# An antibody Fv against a bacterial thioesterase

We start with an antibody Fv that has no reliably predicted way of sitting on its target, a bacterial thioesterase. All structures and outcomes here are computed, so better and worse refer to predicted interfaces, not measured affinities.

The target: MSDSLIVYKGVAHPELCDVMGHMTTRHYIAMFDDASYHFLYTVFGWSGEQAKTDNRGWADVKHVIEYQDEVAAGDLLELRANFVKVGNKSITVSYSMFNLAKNQLAATLESTSVYFDTLNRKAIPLTESMQAQAKPYL

The starting Fv: VH: QVELVQSGAEVKKPGESLKISCKGSGYTEVIPMIGWVRQAPGKGLEWMGEILPFFEFLEYSPSFQGQVTISADKSISTAYLQWSSLKASDTAMYYCARFEDVNDWIRYWGQGTLVTVSS VL: DIALTQPASVSGSPGQSITISCTGTSSDIRSGKVVSWYQQHPGKAPKLMIYEYKKLPSGVSNRFSGSKSGNTASLTISGLQAEDEADYYCSSVDNSDDGLVFGGGTKLTVL

Predicted structure:
């Protein structure tokens, strides 16, 4: 394992799988979405509660997902994240879904998100503190 | 290849309305942030405002707040700049501008739309 | 509110180097992250020459370079050529109201 940040751990429970015993694509996406919340919280301290009190949110503008291997019922998944790019008002994050049972990469997500003021509904710059908090994960 | 194609030149009288357009193509990005820049004859560049169409995040320069309306139709990748009542001082070249991602530098420029407002 | 001050004009001879300055009224230029430079030939749309104060976009000659010191950004053109004659604008962001700002522009004349 590299120095990537672990942001989610999951199990391909049988109810997440189709009749062939393979996890369906909506559950790959659900796990990536969960991982993104954990990543934003770990790096920036951002969560739904801070969004309400601070009027700050993240708007996803682009997802590129590549499915590289099937995930079988009972497989253990570990999601890792790092920044690809940290812009003035946006971030691009790479998520990797690793199948521990098979020692293989199952899927990747590259996500671009915009930082915004939820009250005034406008894109806003990351603070200097946020820029510093992101650097270790580039 | 990202390309921005603007509507043609306009000759108008004071008090008339106008809506000019900027259509983007060359789609390696999902939804671009698009802005508008004014250049009065013989003058410099002035930022007017910007829109991120899908979320309708809209920002105006203080100098242009209430003077124009910026909008977009994301189904046809087109941004608009409109006036409800033109003034002679609105005579200028208007460029649409596309940022690289959601950043603060303009990577792509439209060809410009000359608006002339005179009696 | 940020104001970006550029000289009104600069001139140079072919083959020489010239520098155009852009001085802000705030600390935004110090980081360089939002500083950019544009070239505009008469009757043409502007073209991005420098972003993040020193980076060149694909397709821009390495005769163009950017730097900063304190609250001043600089655009340098080496090996000056006749086609470099144009107006040059710097740009930055006003952190207080998050608005994009252009400098007043510098007319470069190649003698």
């Amino acid at each position: 394992m590299s120095d990537s940040l672990i942001v989610y751990k999951g199990v391909a429970h049988p109810e997440l799988c189709d009749v062939m015993g393979h996890m369906t694509t909506r559950h790959y996406i659900a796990m990536f979405d969960d991982a993104s919340y954990h990543f934003l919280y770990t790096v920036f301290g951002w969560s739904g509660e801070q969004a309400k009190t601070d009027n700050r949110g993240w708007a996803d503008v682009k997802h590129v997902i590549e499915y590289q291997d099937e995930v079988a019922a009972g497989d253990l998944l570990e999601l890792r994240a790092n920044f690809v790019k940290v812009g003035n008002k946006s971030i691009t994050v790479s998520y990797s879904m690793f199948n521990l049972a098979k020692n293989q990469l199952a899927a990747t997500l590259e996500s671009t998100s915009v930082y915004f003021d939820t009250l005034n509904r406008k894109a806003i710059p990351l603070t200097e503190s946020m820029q510093a908090q992101a650097k270790p994960y580039l | 290849q990202v390309e921005l194609v603007q509507s043609g030149a306009e000759v108008k009288k004071p008090g008339e309305s106008l809506k000019i357009s900027c259509k983007g193509s060359g789609y390696t990005e999902v939804i671009p942030m698009i802005g508008w820049v004014r250049q009065a004859p013989g003058k410099g560049l002035e930022w007017m405002g910007e829109i991120l169409p899908f979320f309708e995040f809209l920002e105006y320069s203080p100098s242009f707040q209430g003077q124009v309306t910026i909008s977009a139709d994301k189904s046809i990748s087109t941004a608009y700049l409109q006036w409800s009542s033109l003034k002679a001082s609105d005579t200028a070249m208007y460029y649409c501008a596309r940022f690289e991602d959601v950043n603060d530098w303009i990577r792509y420029w439209g060809q410009g739309t000359l608006v002339t407002v005179s009696s | 509110d940020i104001a970006l001050t550029q000289p009104a004009s600069v001139s140079g001879s072919p083959g020489q180097s010239i520098t155009i300055s852009c001085t802000g009224t705030s600390s935004d230029i110090r980081s360089g992250k939002v500083v950019s430079w544009y070239q505009q030939h008469p009757g043409k749309a502007p073209k991005l020459m420098i972003y993040e104060y020193k980076k060149l976009p694909s397709g821009v000659s390495n005769r163009f370079s950017g730097s900063k010191s304190g609250n001043t950004a600089s655009l340098t053109i080496s090996g000056l050529q006749a086609e470099d004659e144009a107006d040059y604008y710097c740009s930055s962001v006003d952190n207080s109201d998050d608005g994009l700002v252009f400098g007043g522009g510098t007319k470069l004349t190649v003698l």

Numbering runs sequentially along each chain, not by an antibody scheme. Binder residues are marked VH or VL, and the rest are the target's.

1. VH F57Y/V102Y with VL D98L ranks worse than the start. Neither has a dependable pose, so contacts cannot tell us why.

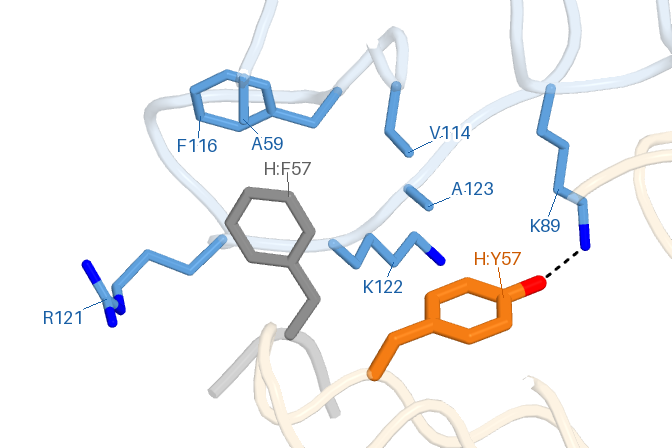
VH F57Y near target A59, F116 and R121, with the old side chain gray, the new one orange and target residues blue. Here and below, any dashes link polar atoms that lie close in one sampled model; a bond that most other predictions lack is treated as absent in the text.

2. VH F55K/V102L is a poorer predicted binder than the start. Its placement is again too uncertain to interpret.

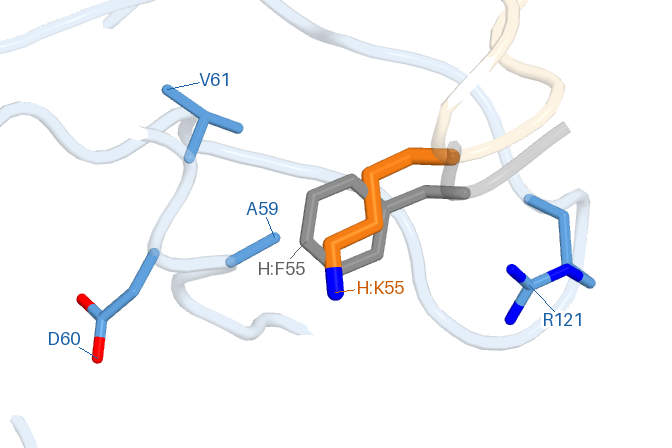
VH F55K near target A59, D60, V61 and R121.

3. VH M33V/L52F/F55D brings a predicted loss, still without a settled pose. The start remains the current lead.

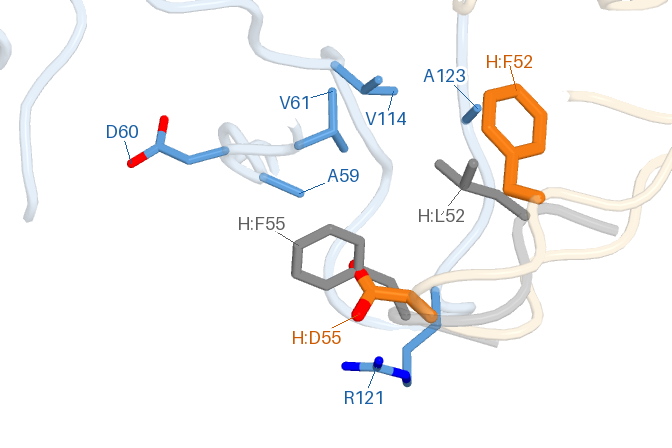
VH L52F/F55D near target A59, D60, V114 and R121.

4. With VH F55Y, predicted binding is stronger, and a definite pose appears. The tyrosine rests against A59 and D60 and hydrogen-bonds to the D60 backbone, while its own backbone bonds to R121. The only addition is a hydroxyl, which plausibly anchors CDR-H2 to the target strand. This becomes the current lead, and we build on it.

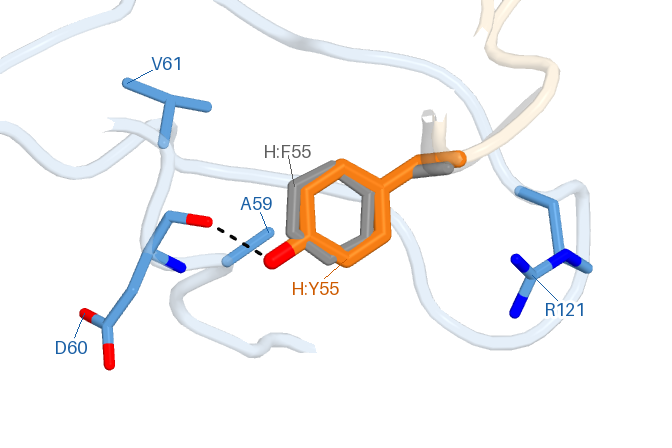
VH F55Y near target A59, D60, V61 and R121.

5. VH L58I with VL D98N ranks better, and both are kept. VL D98 had no lasting contact, whereas the asparagine lies against P125 and bonds through its backbone to K89. VH position 58 only grazes the target either way, so the VL mutation seems the likelier cause, though it is not tested alone.

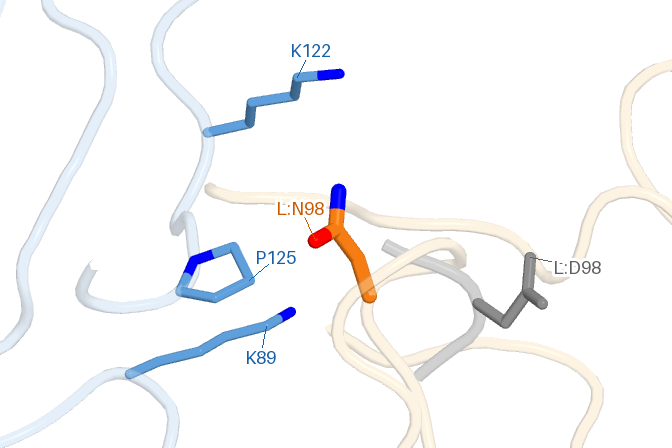
VL D98N near target K89, K122 and P125, with the old binder laid onto the new pose.

6. VH F57M/V102P with VL N95R makes the modelled interaction weaker. VH F57 fits among A59, F116, R121, K122 and A123, and methionine loses both alanines. The proline adds a backbone bond to S90, and the arginine trades P125 packing for a bond to N88. The lost ring may outweigh those new bonds.

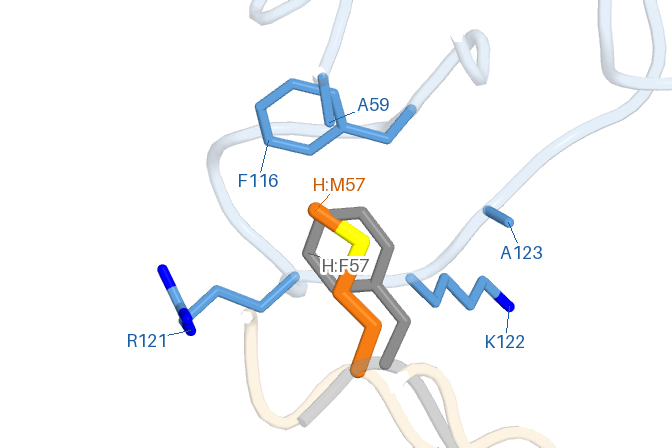
VH F57M near target A59, F116 and A123.

7. VH F57L/W105Y with VL V35A is a predicted loss. Leucine, like methionine, misses A59 and A123, while the other two positions have little or no contact. We can infer that a flat ring fills this site better than an aliphatic chain.

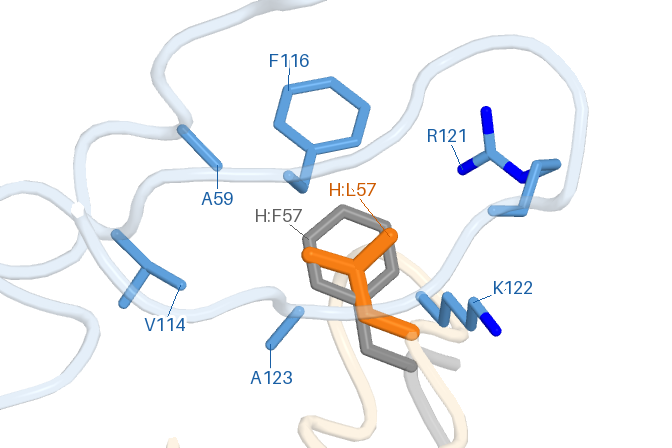
VH F57L near target A59, F116 and A123.

8. VH F54L/V102D with VL V34Y is a better predicted binder and becomes the current lead. VH V102 simply leaned on S90 and V114. The aspartate hydrogen-bonds to the backbone of N88, K89 and S90 and to the S90 side chain, as suits a carboxylate facing a loop's amides. VH L54 newly reaches V61, and VL Y34 bonds to N88, although VL E52 loses its salt bridge to K85. All three mutations add contacts, so none gets sole credit.

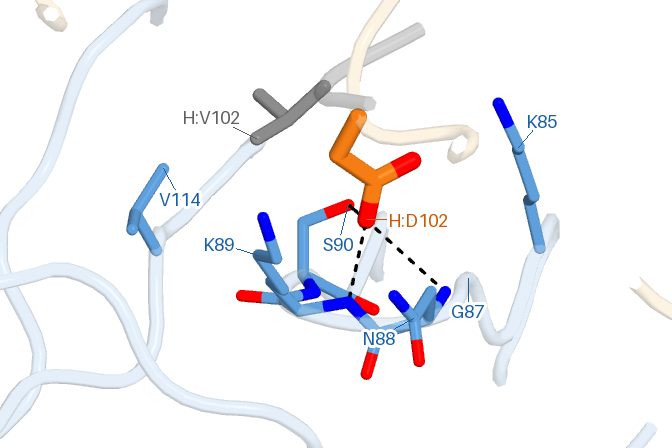
VH V102D near target G87, N88, K89 and S90.

9. VH E56S/D101V with VL N95R gives a predicted gain and is carried forward. VL N95 had no stable contact in the current lead, but arginine reaches N88 and the L126 backbone and forms a salt bridge with E128. VH D101V exchanges a K85 salt bridge for light contact around V61 and V114, and VH position 56 still just brushes R121. The same arginine appears in design 6 without reaching E128, so its value may depend on its neighbours.

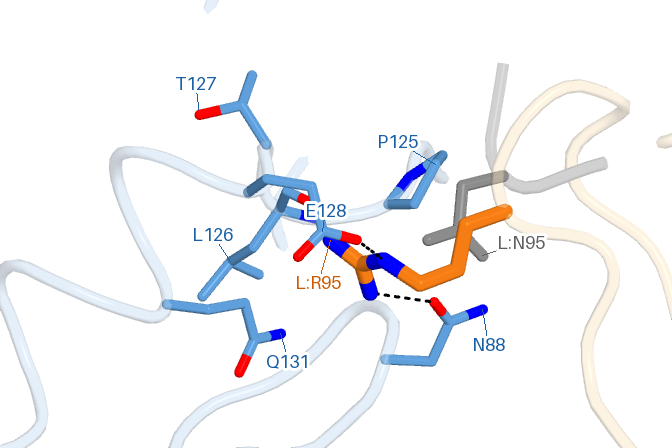
VL N95R near target N88, L126 and E128.

10. VH F57M with VL Y34D/N98S ranks far worse. Methionine gives up A59, V114 and R121, the aspartate loses the tyrosine's hold on N88 and Q131, and the shorter serine misses the A123 backbone. Losses on both chains at once probably explain the size of the drop.

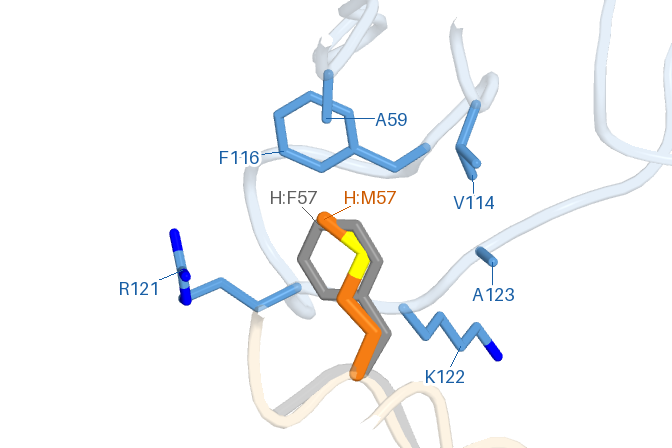
VH F57M near target A59, V114, F116 and R121.

11. With VH I31T/M33Y and VL V93A, the modelled interaction gets stronger, giving a new current lead. VH Y33 meets A123, where methionine had no regular partner, while the other two mutations reduce contact with V61 and N88. Nearby, VH V30 settles against V61 and K62, and the VH V101 backbone bonds to S90. Some of the benefit may therefore come from the loops resettling.

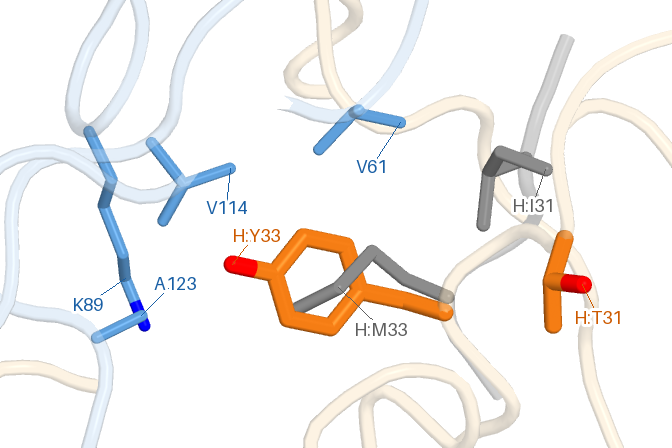
VH I31T/M33Y near target V61, K89, V114 and A123.

12. VL Y53V is a poorer predicted binder. Neither side chain holds onto the target, so direct contacts do not explain this. VL R95 does lose its links to L126 and E128, suggesting an indirect effect on how VL sits.

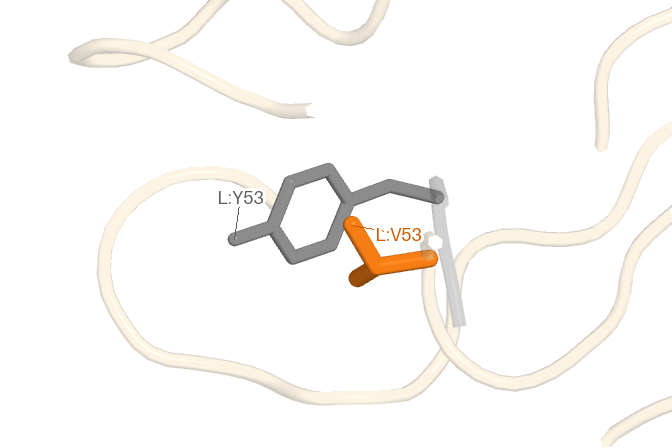
VL Y53V, with no target residue close enough to draw.

13. For VH Y55T with VL Y34L/R95L, predicted binding is far weaker. Threonine loses the contacts with A59, D60 and R121, and VL L34 lets go of N88. VL L95 only skims a polar patch where arginine made hydrogen bonds and a salt bridge, which a leucine side chain cannot supply. We cannot separate the three costs.

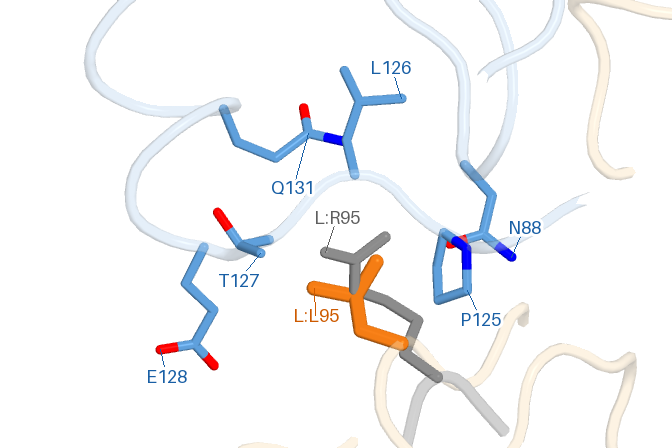
VL R95L near target N88, P125, L126 and E128.

14. VH Y55G/F57Y is a large predicted loss, and the pose becomes uncertain again. Glycine removes the side chain that held A59 and D60, and the added hydroxyl may fit poorly in the site around F116. Either or both could be responsible.

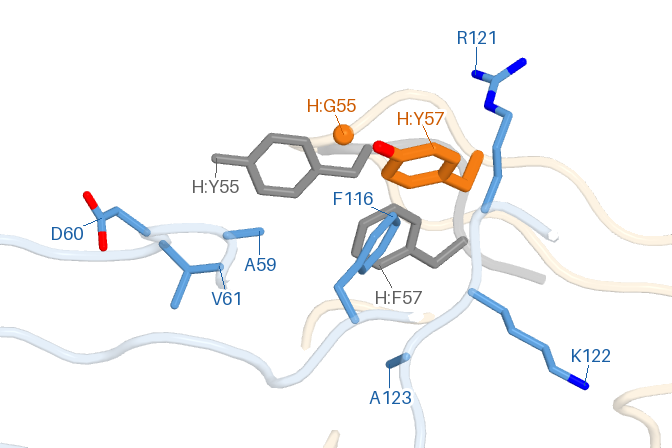
VH Y55G/F57Y near target A59, D60, F116 and R121.

15. VH D104E with VL Y53V ranks worse. The longer glutamate still touches N88 but loses the bond to its backbone, and VL K33 and VL R95 shed hydrogen bonds too. Since VL Y53V is unfavorable alone, we cannot pin this on the glutamate.

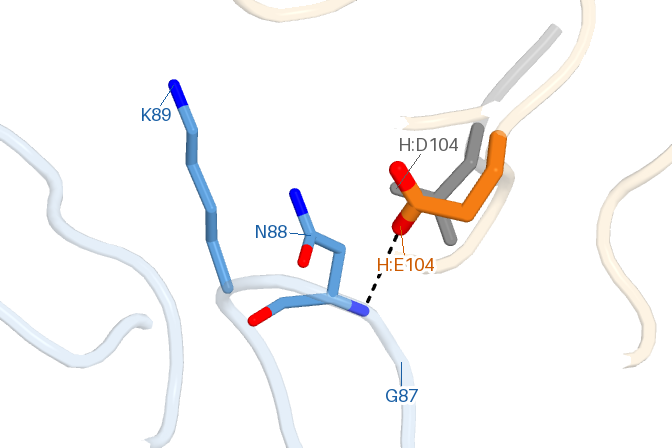
VH D104E near target G87, N88 and K89.

16. VH V101G makes predicted binding much weaker. Valine sat against V61 and V114 with its backbone bonded to S90, whereas glycine merely grazes K85. The following CDR-H3 residues also rearrange their bonds to K85 and N88. This single mutation suggests that valine both covers a hydrophobic patch and steadies the loop.

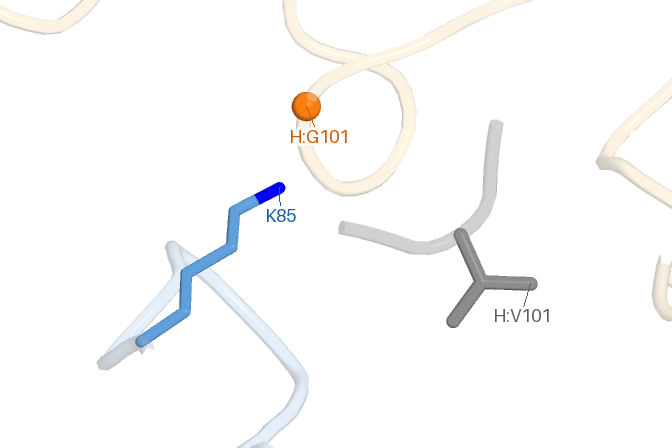
VH V101G near target K85, with the old binder laid onto the new pose.

17. VH Y55K/V101N/D102H is a far poorer predicted binder. Lysine keeps the D60 backbone bond but loses the D60 packing and the R121 bond. Asparagine keeps the S90 bond but leaves V61 and V114, and histidine loses the backbone bond to K85. The surviving hydrogen bonds apparently cannot make up for these losses.

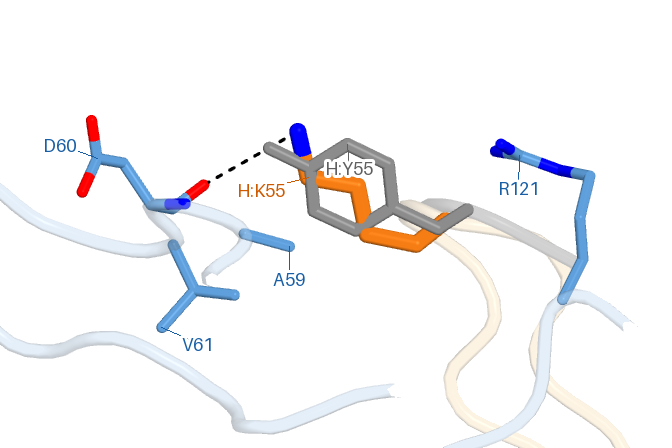
VH Y55K near target A59, D60, V61 and R121.

The best overall is design 11, which ranks far better than the start and has a confidently predicted interface. It carries VH I31T/M33Y/F54L/F55Y/E56S/L58I/D101V/V102D and VL V34Y/V93A/N95R/D98N.

Its sequence: VH: QVELVQSGAEVKKPGESLKISCKGSGYTEVTPYIGWVRQAPGKGLEWMGEILPLYSFIEYSPSFQGQVTISADKSISTAYLQWSSLKASDTAMYYCARFEVDNDWIRYWGQGTLVTVSS VL: DIALTQPASVSGSPGQSITISCTGTSSDIRSGKYVSWYQQHPGKAPKLMIYEYKKLPSGVSNRFSGSKSGNTASLTISGLQAEDEADYYCSSADRSDNGLVFGGGTKLTVL

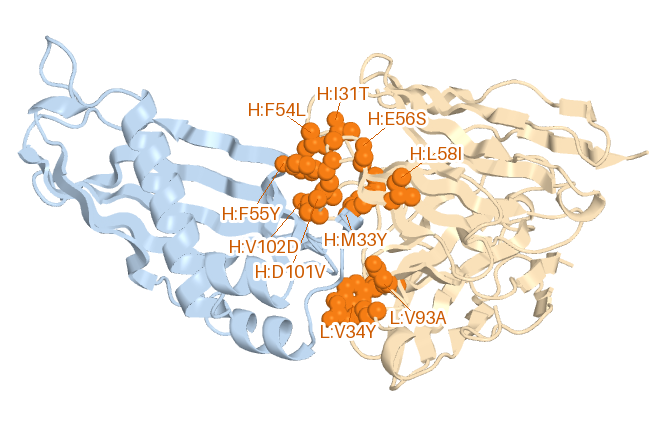
The whole final complex, with the target pale blue, the binder pale orange and side chains that differ from the start as orange spheres.

So what does this target want? On its strands, the predictions favor tyrosine at VH 55, for packing plus a bond to the D60 backbone, and valine at VH 101, against V61 and V114. Single mutations support both. They also favor phenylalanine at VH 57, among A59, F116 and A123, though that evidence comes from combined mutations.

Around this core, the predictions favor polar partners: aspartates at VH 102 and 104 for the stretch from K85 to S90, tyrosine at VL 34 against N88, arginine at VL 95 for E128, and asparagine at VL 98 for K89 and A123. They argue against shrinking the core side chains, replacing their rings with flexible chains, or putting leucine where VL meets polar residues. They also favor keeping VL Y53, even though it has no consistent contact with the target.